# Designing a minibinder against PtsN

The target is the putative PTS IIA-like nitrogen-regulatory protein PtsN from Bacillota.

Target sequence: MESKSLITEDNILIDFNVSSKEEAIDKLAELLVESGAVLDKPGFLKDIYERESRGFTYAGDYLAIPHGWSKHVVRTAVAVLKTKDPIIWDEKGNLVKLIIMFVIPQGNEIEQGLEKIGQLFSSLGDVEAVKRLLNADTKKEIARLICSYANVKSKF

Starting binder: NAAKIAALKQQISDAADAGIRAVEQIKKDLGGSDEGIAEIQQVKDDTSAEFIKLYNQILEVQRNQ

Computed backbone of the complex, before any changes:
Amino acid sequence: MESKSLITEDNILIDFNVSSKEEAIDKLAELLVESGAVLDKPGFLKDIYERESRGFTYAGDYLAIPHGWSKHVVRTAVAVLKTKDPIIWDEKGNLVKLIIMFVIPQGNEIEQGLEKIGQLFSSLGDVEAVKRLLNADTKKEIARLICSYANVKSKF
Amino acid sequence: NAAKIAALKQQISDAADAGIRAVEQIKKDLGGSDEGIAEIQQVKDDTSAEFIKLYNQILEVQRNQ
């Protein structure tokens, strides 16, 4: 039995029209529910917004990385939304076009979650890493890049 | 400066390791108690904030000519 990938093309939207942080988070959560990584959308969203209330997830250079641990997540997964137009992410007025939502099951996967999130941030700090994601034209390329940045095997 | 970025990436790895060790120690000391769960939440929040801080420092180095 083969384990599910960290990200698939079904978890990726390119040039997608959203007008707010809330709309973007809602759509990303919908992708994670449809792919089976999240089982209870309202409960999951509550956990994500509780995390958002405890700390800033804007990461500079038009990038936001909403993330969190939730009992409603059944496997570690990523969803990506590249917006059609920049949207305001926080009360400081920071603009984003690339949103990488990284979600982790509560419990024994916490340690691997911290390691993977850290690896993602480290890889995104490489020269051109964010630019490659912003310039990627296909969902397949984005999925491959995310897997590479998180140091996980890709089925692509 | 490539050396500064490499050092910051190492600090991200070190922060992840420190966070993992802290979670492991809390589980050992407090298990699944309410206090243990709250302390683990604090470690997760602190570690995530450190990742973002270090990443922004990398961006700052890249912006310096």
């Amino acid at each position: 039995m083969e384990s599910k990938s960290l990200i698939t093309e079904d978890n990726i939207l390119i040039d997608f029209n959203v007008s707010s942080k809330e709309e973007a988070i809602d759509k990303l959560a919908e992708l994670l529910v449809e792919s089976g990584a999240v089982l209870d959308k309202p409960g999951f969203l509550k956990d994500i917004y509780e995390r958002e209330s405890r700390g800033f997830t804007y990461a500079g250079d038009y990038l936001a990385i909403p993330h969190g641990w939730s009992k409603h997540v059944v496997r570690t997964a990523v969803a990506v939304l590249k917006t059609k137009d920049p949207i305001i992410w926080d009360e400081k007025g920071n603009l984003v076009k690339l949103i990488i939502m990284f979600v982790i099951p509560q419990g024994n996967e916490i340690e691997q979650g911290l390691e993977k999130i850290g690896q993602l941030f480290s890889s995104l700090g490489d020269v051109e890493a964010v630019k490659r994601l912003l310039n990627a034209d296909t969902k397949k390329e984005i999925a491959r890049l995310i897997c590479s940045y998180a140091n996980v095997k890709s089925k692509f | 400066n490539a050396a500064k970025i490499a050092a910051l990436k190492q600090q991200i790895s070190d922060a992840a390791d420190a966070g993992i060790r802290a979670v492991e120690q809390i589980k050992k000391d407090l298990g699944g108690s309410d206090e243990g769960i709250a302390e683990i939440q604090q470690v997760k929040d602190d570690t995530s904030a450190e990742f973002i801080k270090l990443y922004n420092q990398i961006l700052e180095v890249q912006r310096n000519q």

All structures and binding effects described here are computed predictions, not measurements.

## Mutant 1

What do D45E and R63F do to the starting binder?

Prediction: The pair is predicted to be severely damaging. In the parent (the best design so far), binder D45 and R63 on helix 2 form salt bridges with target R54 and D61, respectively. Glutamate lengthens one charged side chain, and phenylalanine removes the other charge. The mutant has no reliable pose, so the cause is unclear.

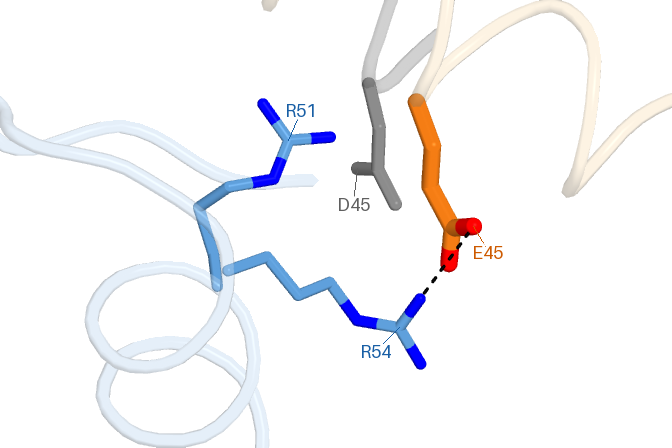
D45E near target R51 and R54, with the old side chain gray, the new one orange and target residues blue. These views use one predicted model apiece and draw its polar contacts as dashes; only those that persist from model to model count as bonds in the text.

## Mutant 2

How does the binder fare with D45Q and L59M?

Prediction: Predicted affinity decreases. Neutral Q45 still rests against target R54 but cannot form the salt bridge. Farther along helix 2, L59 lies against target G60 and D61, whereas M59 only grazes D61, L124 and G125. Either loss could matter.

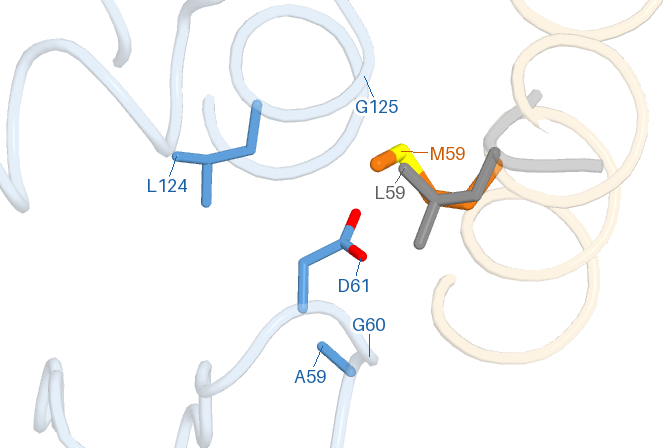
L59M with target A59, G60, D61, L124 and G125.

## Mutant 3

What follows from I20E, F51E and L59I?

Prediction: These edits are predicted to be very harmful. In the parent, binder I20 on helix 1 touches target E111, and F51 sits against target I117, G118 and F121. The glutamates would put negative charge beside an acid and on a hydrophobic patch, while L59I shifts a side-chain branch. Charge mismatch is a plausible cause, but no dependable pose emerges to confirm it.

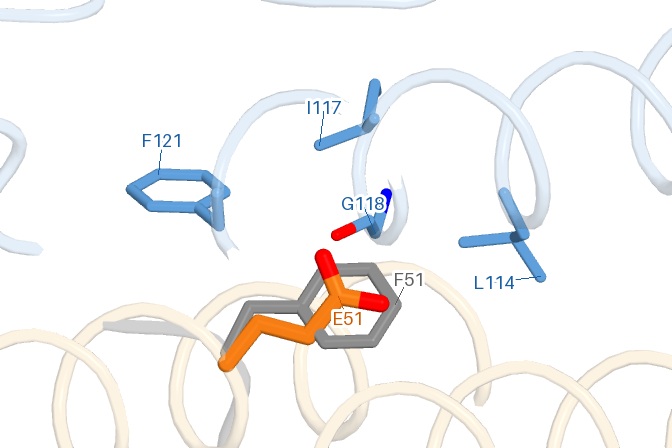
F51E overlaid on the parent's pose, with target L114, I117, G118 and F121.

## Mutant 4

What is the effect of D45E with Q62E?

Prediction: The combination is predicted to be damaging. Binder E45 keeps the salt bridge to target R54. At position 62, a hydrogen bond to the target's G125 backbone gives way to one with the V127 backbone. Binder Q41 and L59 lose contact with target R54 and D61, respectively. The added negative charge near target D126 may also be unfavorable.

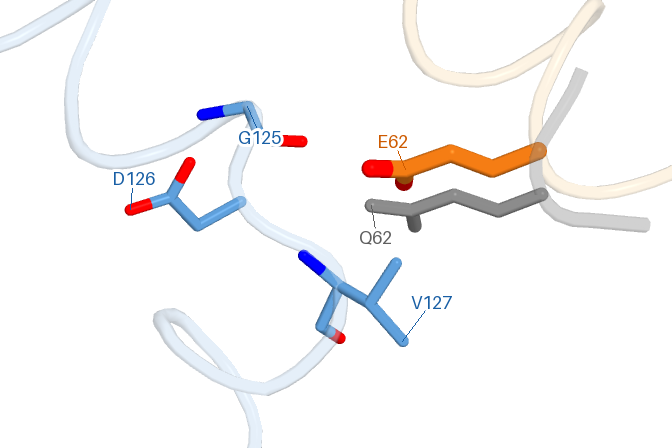
Q62E beside target G125, D126 and V127.

## Mutant 5

How do K27Q, F51W and I58F change the design?

Prediction: Predicted affinity decreases sharply. Glutamine cannot keep binder K27's salt bridge with target E111. The other edits add bulk where the binder meets the target's G118 and G125. Glycines allow close approach, so larger rings might push the helices apart, though the pose is too uncertain to tell.

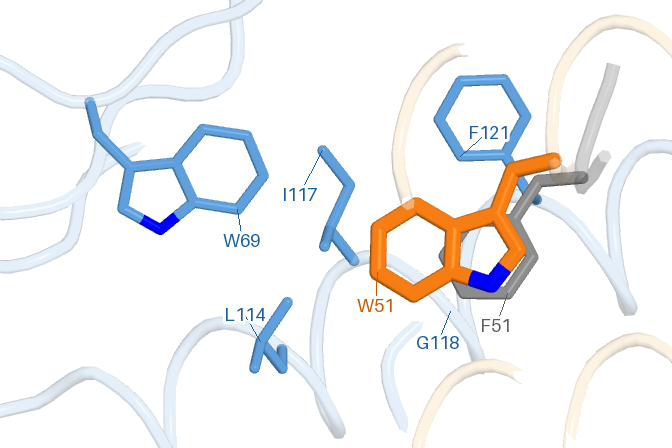
F51W with target W69, L114, I117, G118 and F121.

## Mutant 6

What happens with D29E and S48M?

Prediction: This pair is predicted to be highly advantageous. Binder S48 hydrogen-bonds to target R51 and H67. Methionine gives up those bonds but stays against H67 and reaches the target's hydrophobic I117 and F121. Position 29 has no lasting target contact in either form, so nonpolar burial at 48 is the likelier explanation, although neither edit is tested alone. Both are carried forward.

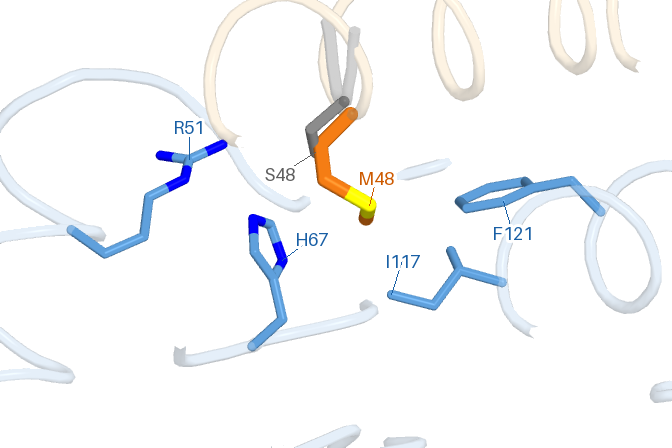
S48M among target R51, H67, I117 and F121.

## Mutant 7

What do K9N and I37L do to this parent?

Prediction: They are predicted to be strongly harmful, and the parent stays. On helix 1, binder N9 still touches target S122 but loses the salt bridge that K9 makes with target D126. Neither isoleucine nor leucine at 37 steadily contacts the target here, which points tentatively to the lost charge pair.

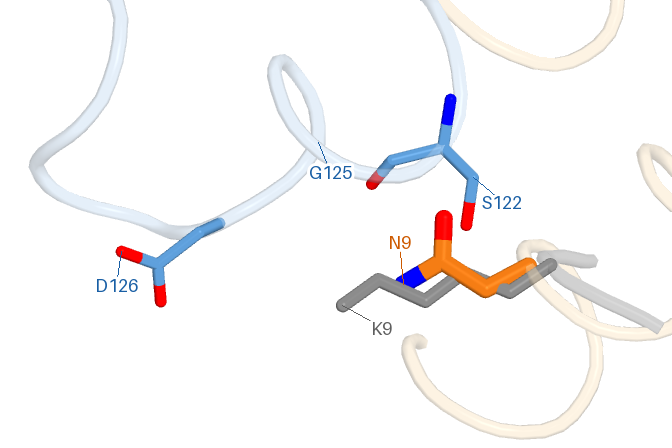
K9N near target S122, G125 and D126.

## Mutant 8

How does the combination of E24R, F51Y and Q62R fare?

Prediction: Predicted affinity increases. Binder E24 sits near the like-charged target E111, and arginine replaces that repulsion with contact. Y51 keeps the ring against target I117, G118 and F121 while adding a hydrogen bond to the L114 backbone. R62 retains the bond to the target's G125 backbone and also leans on V127. Each could contribute, and all three enter the parent.

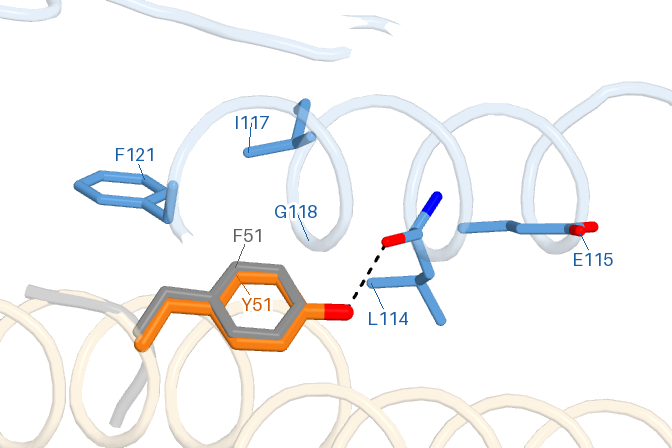
F51Y with target L114, E115, I117, G118 and F121.

## Mutant 9

What comes of K44F and I52F?

Prediction: The edits are predicted to be helpful. Binder K44 touches target W69 and I110; phenylalanine keeps these and adds H67, G68, I104, L114 and I117. Binder I52 touches target F121, while F52 also reaches T57, Y58, A59 and H67. Binder I37, I40 and Q41 now gather against target W69. Fuller packing of this largely nonpolar surface probably explains the gain, and both edits are kept.

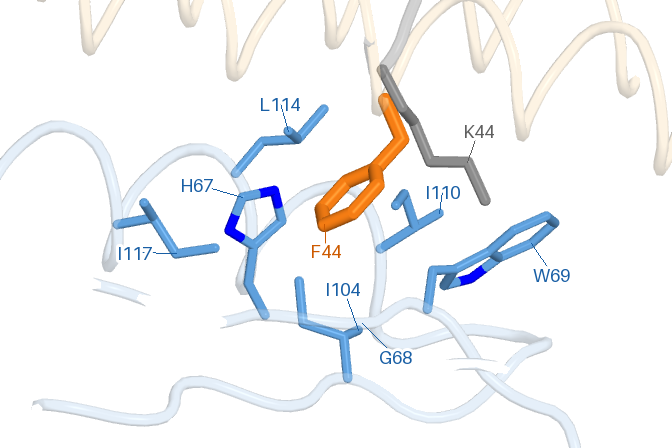
K44F among target H67, G68, W69, I104, I110, L114 and I117.

## Mutant 10

What is the result of R24Y, Q41W and Y51I?

Prediction: Predicted affinity decreases, so the parent is unchanged. Binder R24 forms a salt bridge with target E111 in this parent, but tyrosine merely brushes it. I51 keeps target F121 while losing I117, G118 and the hydrogen bond to L114. W41 adds contact with target R54, apparently too little to compensate. The missing ring at 51 is a reasonable suspect.

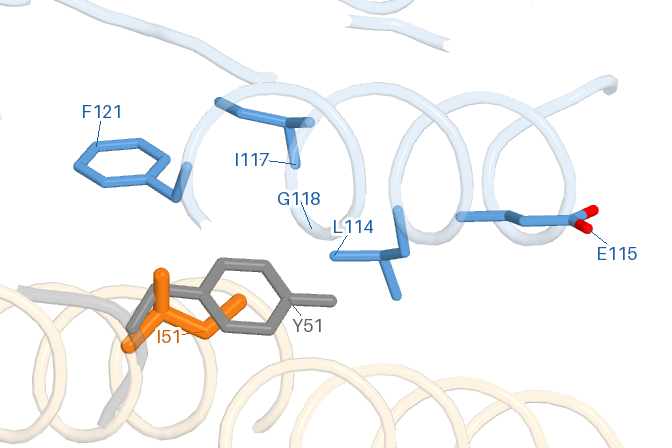
Y51I with target L114, E115, I117, G118 and F121.

## Mutant 11

How does the design respond to I37A, R62K and R63Y?

Prediction: The set is predicted to be tolerated, without displacing the parent. Binder A37 retains only faint contact with target W69, and K62 skims the target's surface where R62 rests on V127. Y63 trades the salt bridge with target D61 for a hydrogen bond and packing. These positions seem to allow some variation.

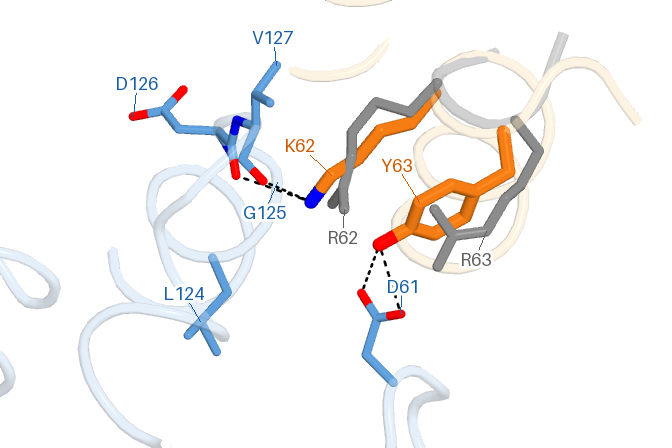
R62K and R63Y near target D61, L124, G125, D126 and V127.

## Mutant 12

What do E39Q and N56A do?

Prediction: They are predicted to be harmless but bring no gain, and are not kept. Binder position 39 has no persistent target contact either way, and alanine removes only N56's glancing touch on target A59. Both appear to lie outside the main interface.

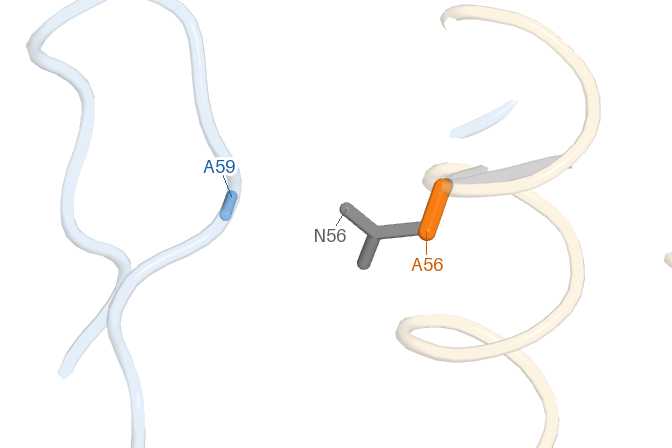
N56A near target A59.

## Mutant 13

What happens with R24M and N56D?

Prediction: Predicted affinity is about the same, and the parent stands. Binder M24 loses the salt bridge and scarcely meets target E111, while D56 makes no steady contact. The bridge therefore looks dispensable; any benefit of E24R may come mostly from removing the repelling acid.

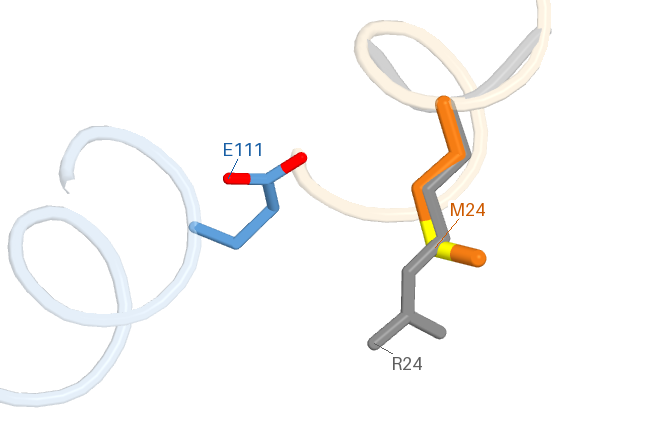
R24M beside target E111.

## Mutant 14

What is the outcome of G19I, I20K and I40F?

Prediction: This mutant is predicted to be severely damaging. Binder I19 presses on target L114, which glycine hardly reaches. K20 gains a salt bridge with target E115 but loses I20's hydrophobic contact with L114. F40, like I40, lies against target W69. Binder R24 and F44 lose packing on target E111 and I117, respectively. Crowding is possible, but the contacts do not fully explain so large a drop.

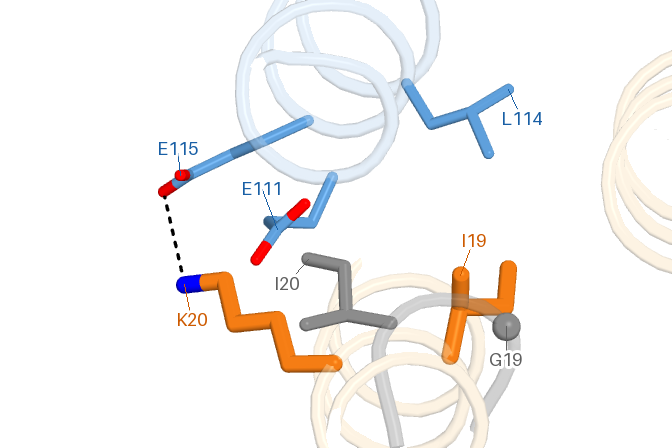
I20K and G19I with target E111, L114 and E115.

## Mutant 15

How do R24K, F44M and Y55F affect the design?

Prediction: Together they are predicted to be tolerated, and the parent remains. Binder K24 touches target E111 without a salt bridge. M44 keeps only target W69 and I110 from the phenylalanine's contacts. F55 preserves Y55's packing on target A59, F121, L124 and G125 and adds L63, suggesting that the ring matters more than the hydroxyl.

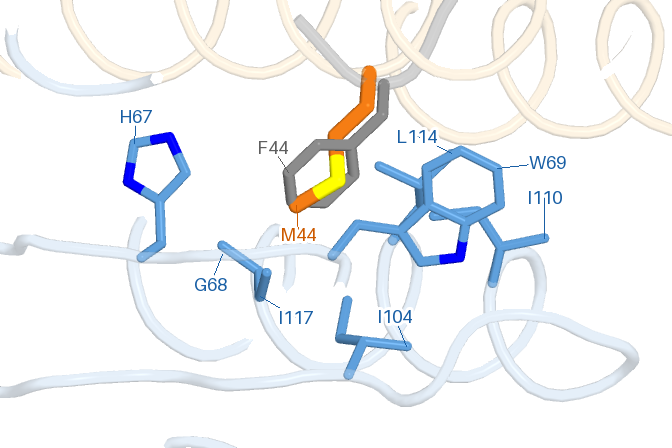
F44M with target H67, G68, W69, I104, I110, L114 and I117.

## Mutant 16

What does F44M do when paired with R63M?

Prediction: The pair is predicted to be harmless, with no advantage over the parent. Binder M44 again rests on target W69 and I110. M63 loses the salt bridge to target D61, and R24 loses its bridge to target E111. Neither these bridges nor the ring at 44 appears essential in this background.

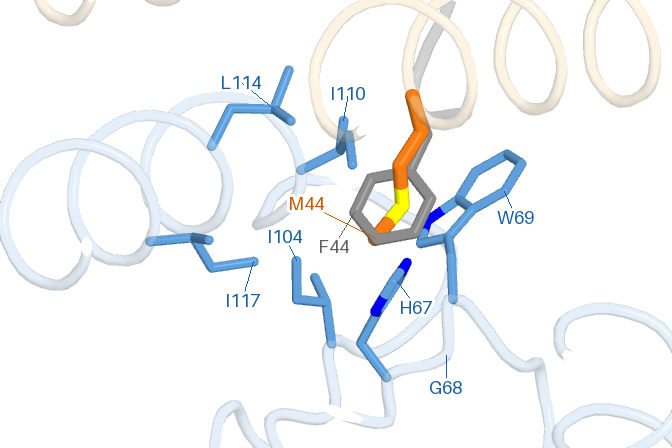
F44M shown against target H67, G68, W69, I104, I110, L114 and I117.

## The final design

Mutant 9 is the best overall, with a confidently modelled interface and far higher predicted affinity than the start. It carries E24R, D29E, K44F, S48M, F51Y, I52F and Q62R.

Final binder: NAAKIAALKQQISDAADAGIRAVRQIKKELGGSDEGIAEIQQVFDDTMAEYFKLYNQILEVRRNQ

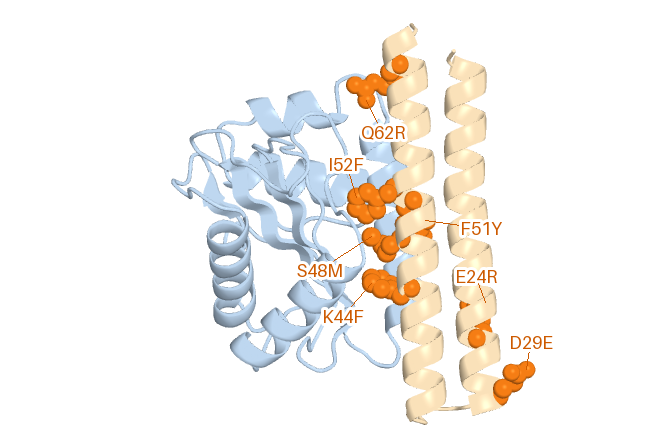
The final complex, with the target pale blue, the binder pale orange and side chains that differ from the start as orange spheres.

## What this target wants

The predictions favor a largely hydrophobic face on binder helix 2, covering target H67, W69, I110, L114, I117 and F121. Phenylalanine or methionine suits binder position 44, methionine suits 48, and phenylalanine suits 52. Tyrosine or phenylalanine fits at 51 and 55. On helix 1, I12, I20 and V23 extend the nonpolar surface.

Around this core, the predictions favor keeping binder K9 opposite target D126 and D45 opposite target R54. Arginine, lysine or methionine serves at 24, and arginine or lysine at 62. Binder positions 39, 56 and 63 accept some variation.

The predictions argue against acids facing target E111, charge at binder position 20, glutamate, tryptophan or isoleucine at 51, and added bulk at 19 or 58. Because every mutant combines edits, these single-position preferences remain inferences.